# Side-chain swaps in a minibinder against a HicA family toxin

The target is a type II toxin-antitoxin system HicA family toxin from Flavobacteriaceae.

Target sequence: MGGFRPVKTKHFIKFLKANNCYKLKATSGGSHSYWKRPGLTRRITIREADKEIPPFHIKTNLETLNLRFEDLEAFIDKKK

Starting binder: QQEEEEEEYLDPADEAFENAVDDLLDEFAFAAEDRNFTTRQVRRLYRRIARRIIRLLRRARNRRQARRAIQGLRDLRRLFRLMLEMMAQ

Structure prediction before any mutation:
Amino acid sequence: MGGFRPVKTKHFIKFLKANNCYKLKATSGGSHSYWKRPGLTRRITIREADKEIPPFHIKTNLETLNLRFEDLEAFIDKKK
Amino acid sequence: QQEEEEEEYLDPADEAFENAVDDLLDEFAFAAEDRNFTTRQVRRLYRRIARRIIRLLRRARNRRQARRAIQGLRDLRRLFRLMLEMMAQ
């Protein structure tokens, strides 16, 4: 339970792609990107200028994806 | 059943409506991280964002827009519960 921790933004984006998410066409500028896949109840927003995604955003994004932190950890570990 | 071909073409008005709901959800989700909010501040923000989503629901022009706003209120409640849970750690 305890330790959601920050995750590198680039790793989380690769995780989104691996889980069938696609990037929406940008409608506003800046460093944000927006991601979806069929069946999600809300859009996932990534602040691409930030090196890491904070624990709360990791938790909420995983809940939206119906995935667990262990799934993300396993994905990141295989990338290393 | 066949896989849907997905592309998701949205009518621009529906897209703008759905983006407005999603922007409000983002405002909630990002604010607590950026500000070290207290429980009282998070609850106040939750109520303010909820009122804005209800206002969007009242202006919905079709069933798709109304459904998005209603789901937005559910999403907001879920984000609120998750935030309170993390603050209790």

Every structure and binding outcome here was computed, and nothing was measured.

## F30→N + E33→R

In the binder's first helix, F30 lay against the target's T45, R47 and H57, while E33 touched P54 and hydrogen-bonded to H57. The mutant was a poorer predicted binder than the starting design. N30 only grazed R47 and H57. R33 formed a salt bridge with the target's D50 but put positive charge near R47. Lost aromatic packing and charge repulsion were both plausible causes.

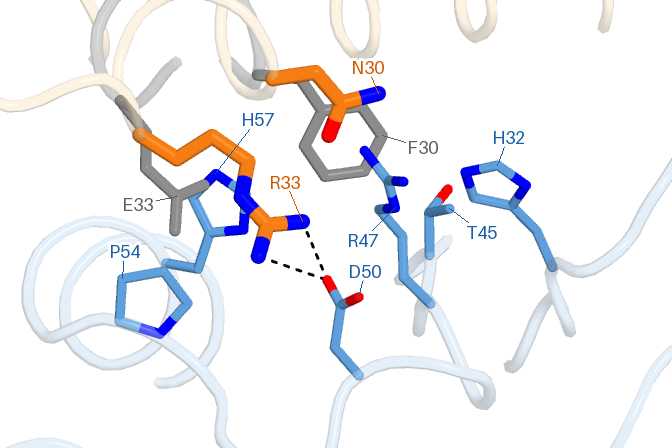
F30→N + E33→R near the target's T45, R47, D50, P54 and H57, with old side chains gray, new ones orange and target residues blue. These views use one predicted model apiece and draw its polar contacts as dashes; the description keeps to bonds found in a majority of the models.

## D23→R + Q89→R

D23, in helix 1, formed a salt bridge with the target's R43, and the binder's terminal Q89 brushed the target's M1 and G2. Predicted affinity fell. R89 remained just as peripheral, while R23 hardly reached R43, so the broken charge pair was the likelier cause.

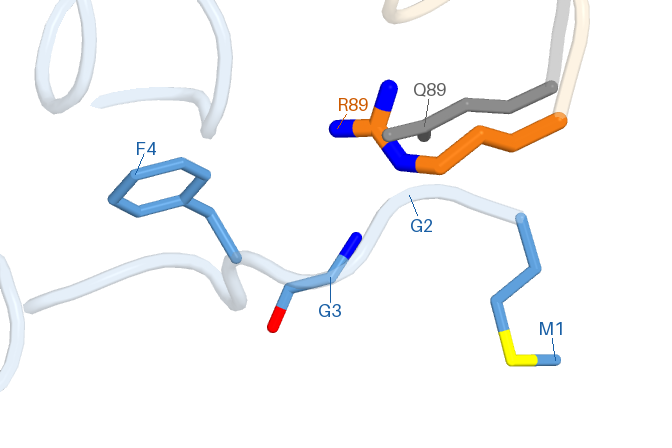
Q89→R beside the target's M1 and G2.

## F30→Y + M83→I

F30 rested on the target's T45, R47 and H57, and M83, in helix 3, on its F56. This pair gave a poorer predicted binder, despite new polar contacts from the binder's N19 and D22 to R43. I83 still met F56, but Y30 lost T45, perhaps because the added hydroxyl shifted the ring.

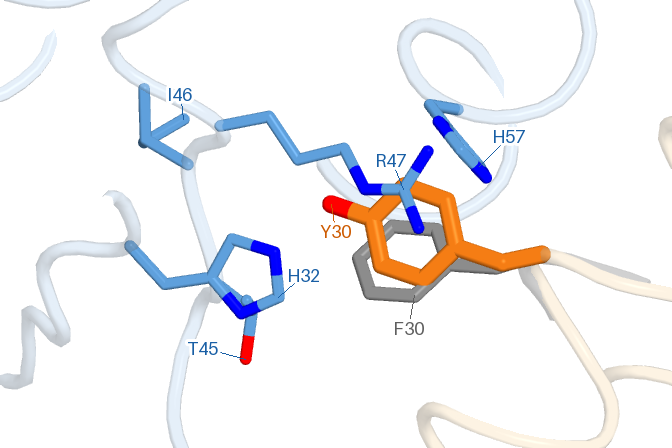
F30→Y among the target's T45, R47 and H57.

## D23→Q + R68→Y

D23 paired with the target's R43, while R68, in helix 3, skimmed its T41 and R42. Predicted affinity dropped, and the mutant could not be placed reliably on the target. Neutral glutamine could not have kept the salt bridge, though the tyrosine may also have contributed.

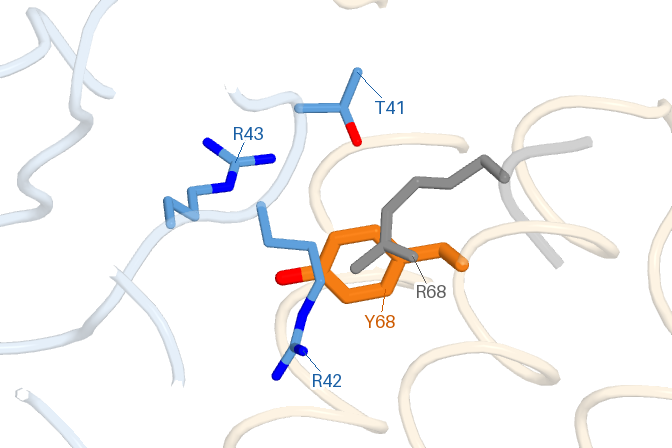
R68→Y near the target's T41, R42 and R43.

## D23→S + F30→Y

These swaps replaced the acid facing the target's R43 and the ring covering its T45, R47 and H57. The result was a poorer predicted binder. S23 offered R43 a hydrogen bond without the charge, and Y30 again missed T45. The binder's Q71 and D75 also lost their packing on the target's T41 and R42, suggesting a looser fit along that loop.

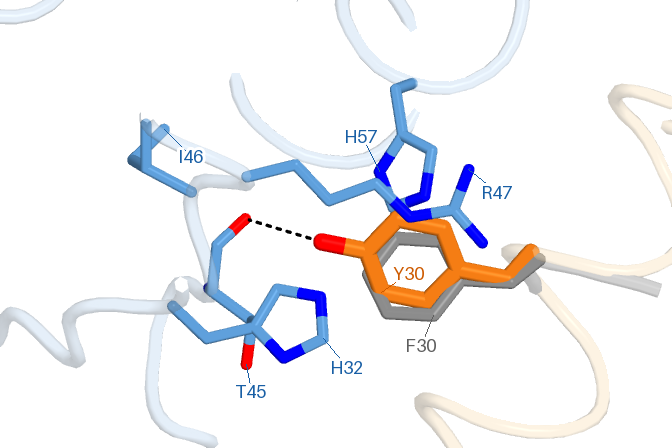
F30→Y, from the mutant with D23→S, beside the target's T45, R47 and H57.

## D26→I + E85→W

D26, in helix 1, made a salt bridge with the target's R43 and both packed against and hydrogen-bonded to T45. E85, in helix 3, paired with the target's K59. Predicted affinity fell sharply, and no trustworthy binding mode emerged. Isoleucine has neither the charge nor the hydrogen-bonding atoms of aspartate, which probably mattered, although the K59 partner was removed too.

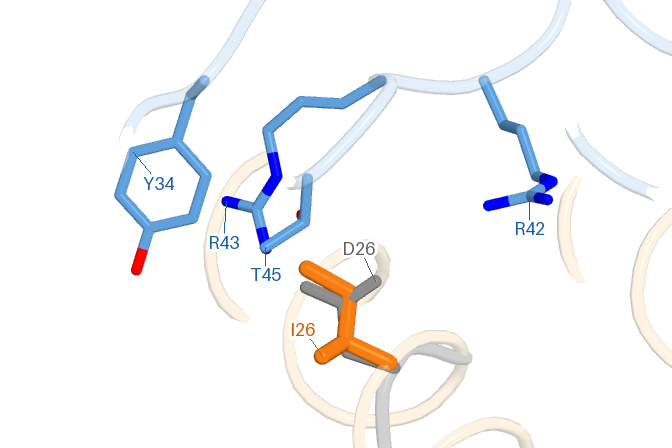
D26→I overlaid on the earlier design's pose, near the target's R42, R43 and T45.

## D26→Y + E85→A

Here too, the swaps removed the acid contacting the target's R43 and T45 and the one paired with K59. The mutant was a poorer predicted binder, again with an uncertain placement. Tyrosine can hydrogen-bond, but it is neutral and much larger than aspartate, so it may have suited this site badly.

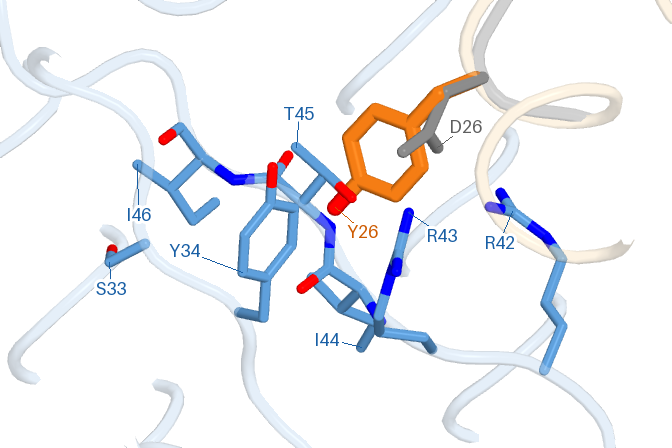
D26→Y overlaid on the earlier design's pose, near the target's Y34, R43 and T45.

## M83→Y

M83 leaned on F56, in the target's helix. With this single swap, predicted affinity rose greatly, and the mutant became the running best. Y83 kept the F56 contact, and the binder's E33 now reached that ring too. A broad, rigid aromatic side chain likely covered the phenylalanine better than flexible methionine had.

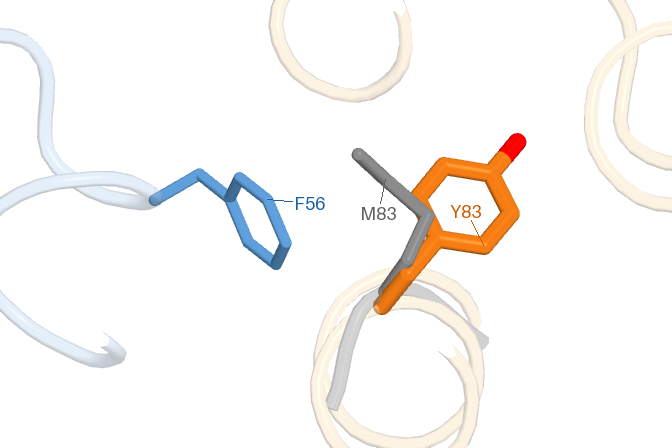
M83→Y next to the target's F56.

## L79→D

L79, in helix 3, sat against the target's T60. Predicted affinity was essentially unchanged, and the swap was not kept. D79 still touched T60 and added a salt bridge with the target's R42, while the binder's E33 gained one with R47. Contacts from the binder's Q71 and D75 to T41, and from its R81 to E63, disappeared, so gains and losses may have cancelled.

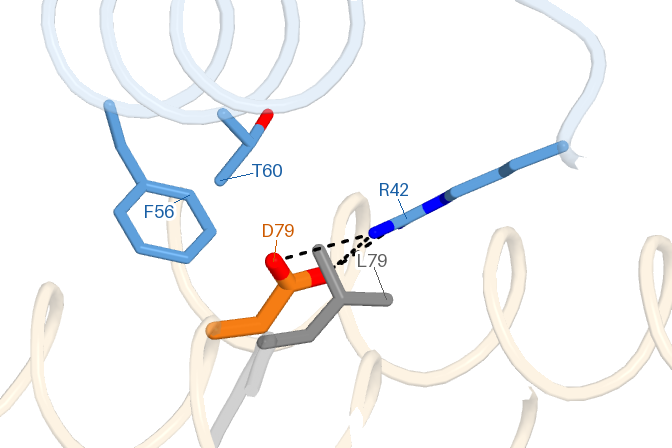
L79→D near the target's R42, F56 and T60.

## D22→K

D22, in helix 1, packed against the target's R43. The lysine mutant was a much poorer predicted binder than the running best, with no dependable bound structure. Reversing the charge beside the target's adjacent R42 and R43 most likely turned attraction into repulsion.

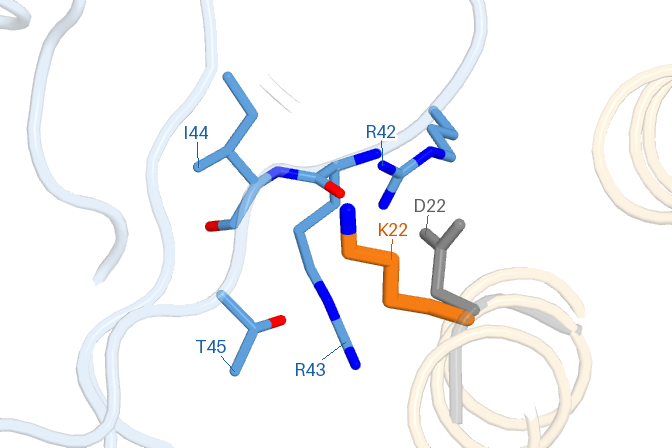
D22→K overlaid on the earlier design's pose, beside the target's R42 and R43.

## N19→Q + E85→S

In the running best, N19 of helix 1 only grazed the target's R43, and E85 only grazed its K59. Predicted affinity declined. Q19 brushed the target's T27 and R43, and S85 gained a hydrogen bond to K59. These contacts did not explain the decline, though losing a negative charge near the lysine may have played a part.

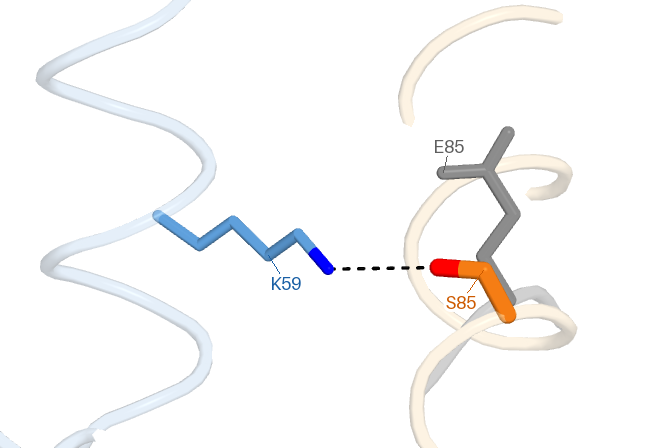
E85→S beside the target's K59.

## E33→V + D75→I

E33 lay on the target's P54, F56 and H57. D75, in helix 3, hydrogen-bonded to the target's T41 and touched R42. The mutant was a better predicted binder, and both swaps joined Y83 in the running best.

V33 kept the same neighbors, I75 packed against T41 and R42, and the binder's D34 regained a salt bridge with R47, although a few contacts elsewhere were lost. Nonpolar side chains plausibly suited the rings around position 33 and the carbon-rich parts of T41 and R42. Neither swap was tested alone.

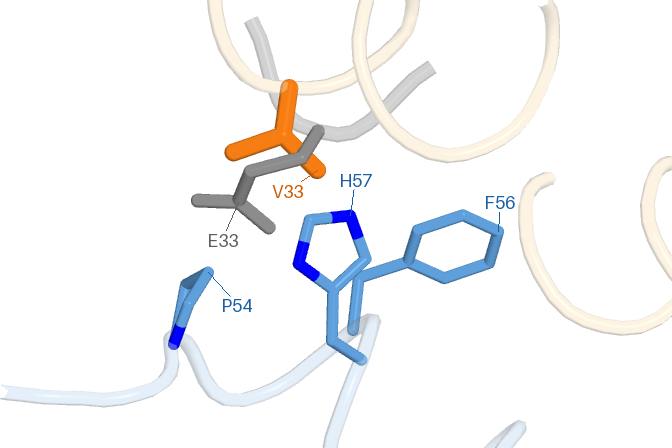
E33→V against the target's P54, F56 and H57.

## A29→K

A29, in helix 1, hydrogen-bonded through its backbone to the target's H57. Lysine here lowered predicted affinity. K29 preserved that bond and added others to the target's T60 and N61, but it also brought positive charge close to R42. Repulsion probably outweighed the extra contacts.

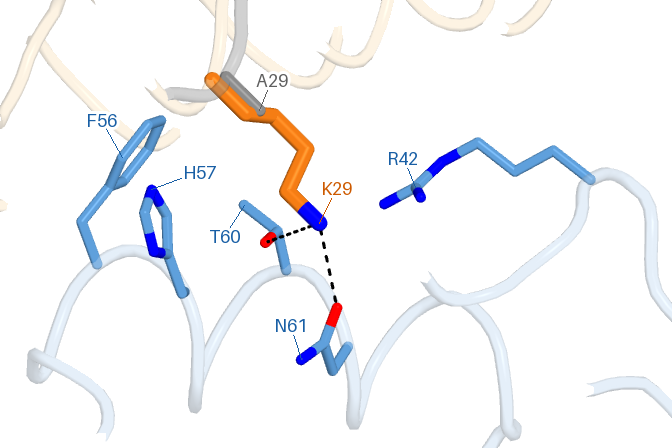
A29→K among the target's R42, H57, T60 and N61.

## D22→E + L79→D

D22 touched the target's R43, and L79 its T60. Predicted affinity rose, and both swaps were carried into the running best.

The longer E22 packed against R42 and R43, formed a salt bridge with R42 and hydrogen-bonded to the backbone of R43. D79 stayed on T60. The binder's D26 also picked up R42 and its F28 reached F56, while its R78 lost a salt bridge with E63. Since L79→D alone had made little difference on an earlier design, glutamate's reach was the likelier explanation, but it was never isolated.

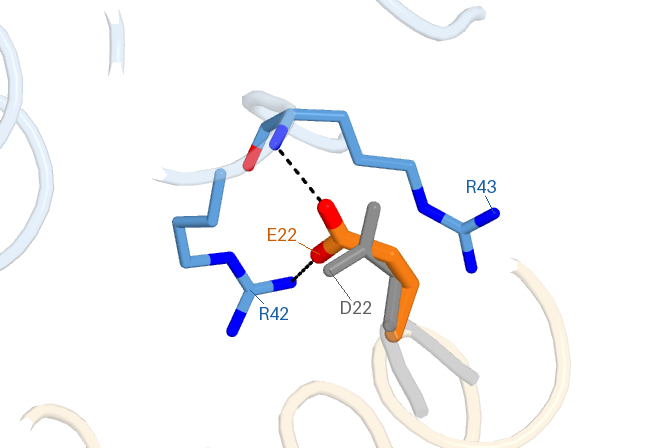
D22→E beside the target's R42 and R43.

## E22→Q + Y83→E

E22 engaged the target's R42 and R43, and Y83 covered its F56. This mutant was a far poorer predicted binder. Q22 still hydrogen-bonded to R43, but the salt bridges from binder positions 22 and 26 to R42 vanished, even as D79 gained one. E83 stayed on F56, which the binder's F28 no longer touched. Neutralizing an acid beside arginines and setting a charge against a hydrophobic ring could each have been costly.

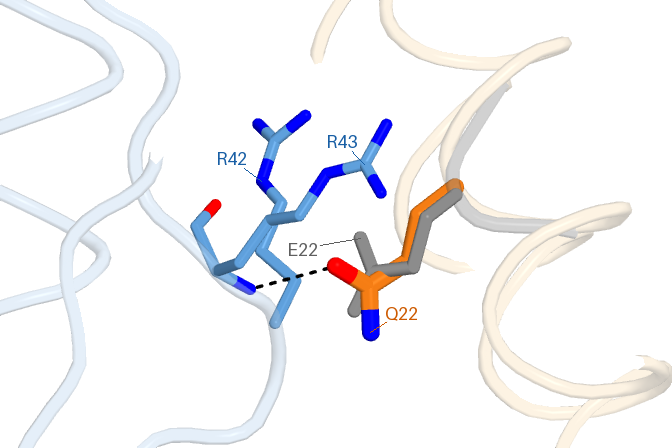
E22→Q beside the target's R42 and R43.

## F30→I + E85→P

F30 spanned the target's T45, R47 and H57, while E85 had only a glancing contact with K59. Predicted affinity fell steeply. I30 merely skimmed the target's H32, R47 and H57, and P85 made no lasting contact. The binder's E22 and D26 lost their salt bridges with R42, which paired with D79 instead. Isoleucine probably could not replace the flat ring, and proline may have distorted helix 3.

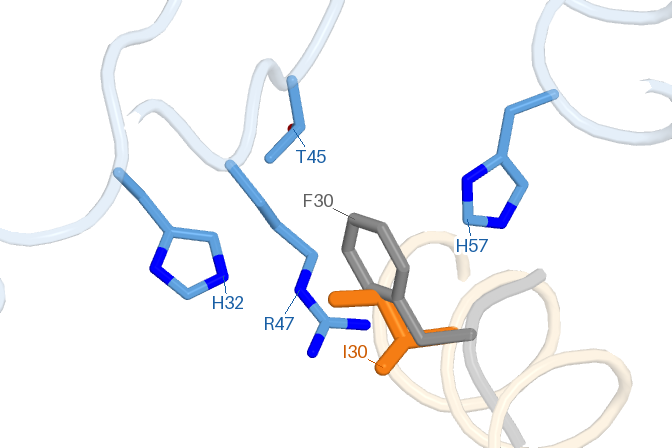
F30→I near the target's H32, T45, R47 and H57.

## D26→W + F30→A

D26 now bridged to the target's R42 and R43 and hydrogen-bonded to T45, beside F30 on T45, R47 and H57. The mutant was a much poorer predicted binder. It settled in a different position, with W26 on the target's R47, P54 and H57 and A30 making no consistent contact. The binder's E22 lost its hold on R42 and R43, while its E15 found T27 and S28. Tryptophan appeared to take over part of F30's vacated site at the expense of the arginine contacts.

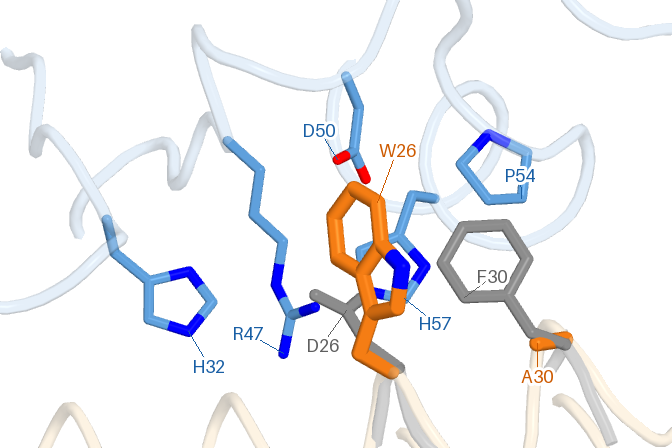
D26→W + F30→A near the target's R47, P54 and H57, with the old binder overlaid on the new pose.

## The final design

The overall best carried D22→E + E33→V + D75→I + L79→D + M83→Y. It was a far better predicted binder than the starting design, with a confidently modelled interface.

Final binder: QQEEEEEEYLDPADEAFENAVEDLLDEFAFAAVDRNFTTRQVRRLYRRIARRIIRLLRRARNRRQARRAIQGLRILRRDFRLYLEMMAQ

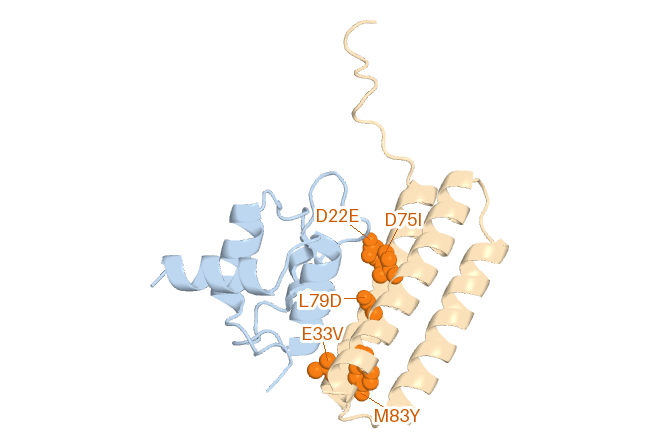
The final complex, with the target pale blue, the binder pale orange and side chains that differ from the start as orange spheres.

## What this target wants from a binder

The predictions favor acids on helix 1 facing the target's arginines: E22, D23 and D26 at R42 and R43, with D26 also hydrogen-bonding to T45, and the untested D34 at R47.

They also favor aromatic and nonpolar cover nearby. Tyrosine at binder position 83, against the target's F56, was the clearest single gain. F30 appeared well matched to the target's T45, R47 and H57, since every replacement lost T45, though each came with another swap. V33 on the target's P54, F56 and H57 and I75 on its T41 and R42 helped as a pair. The binder's L82 and M86, never varied, packed along the target's helix, and position 79 tolerated leucine or aspartate.

The predictions argue against positive charge near the target's arginines, most directly at binder positions 22 and 29, where alanine fared better than lysine. Paired swaps also cautioned against neutralizing positions 22, 23 or 26, placing an acid against the target's F56, or putting proline into helix 3.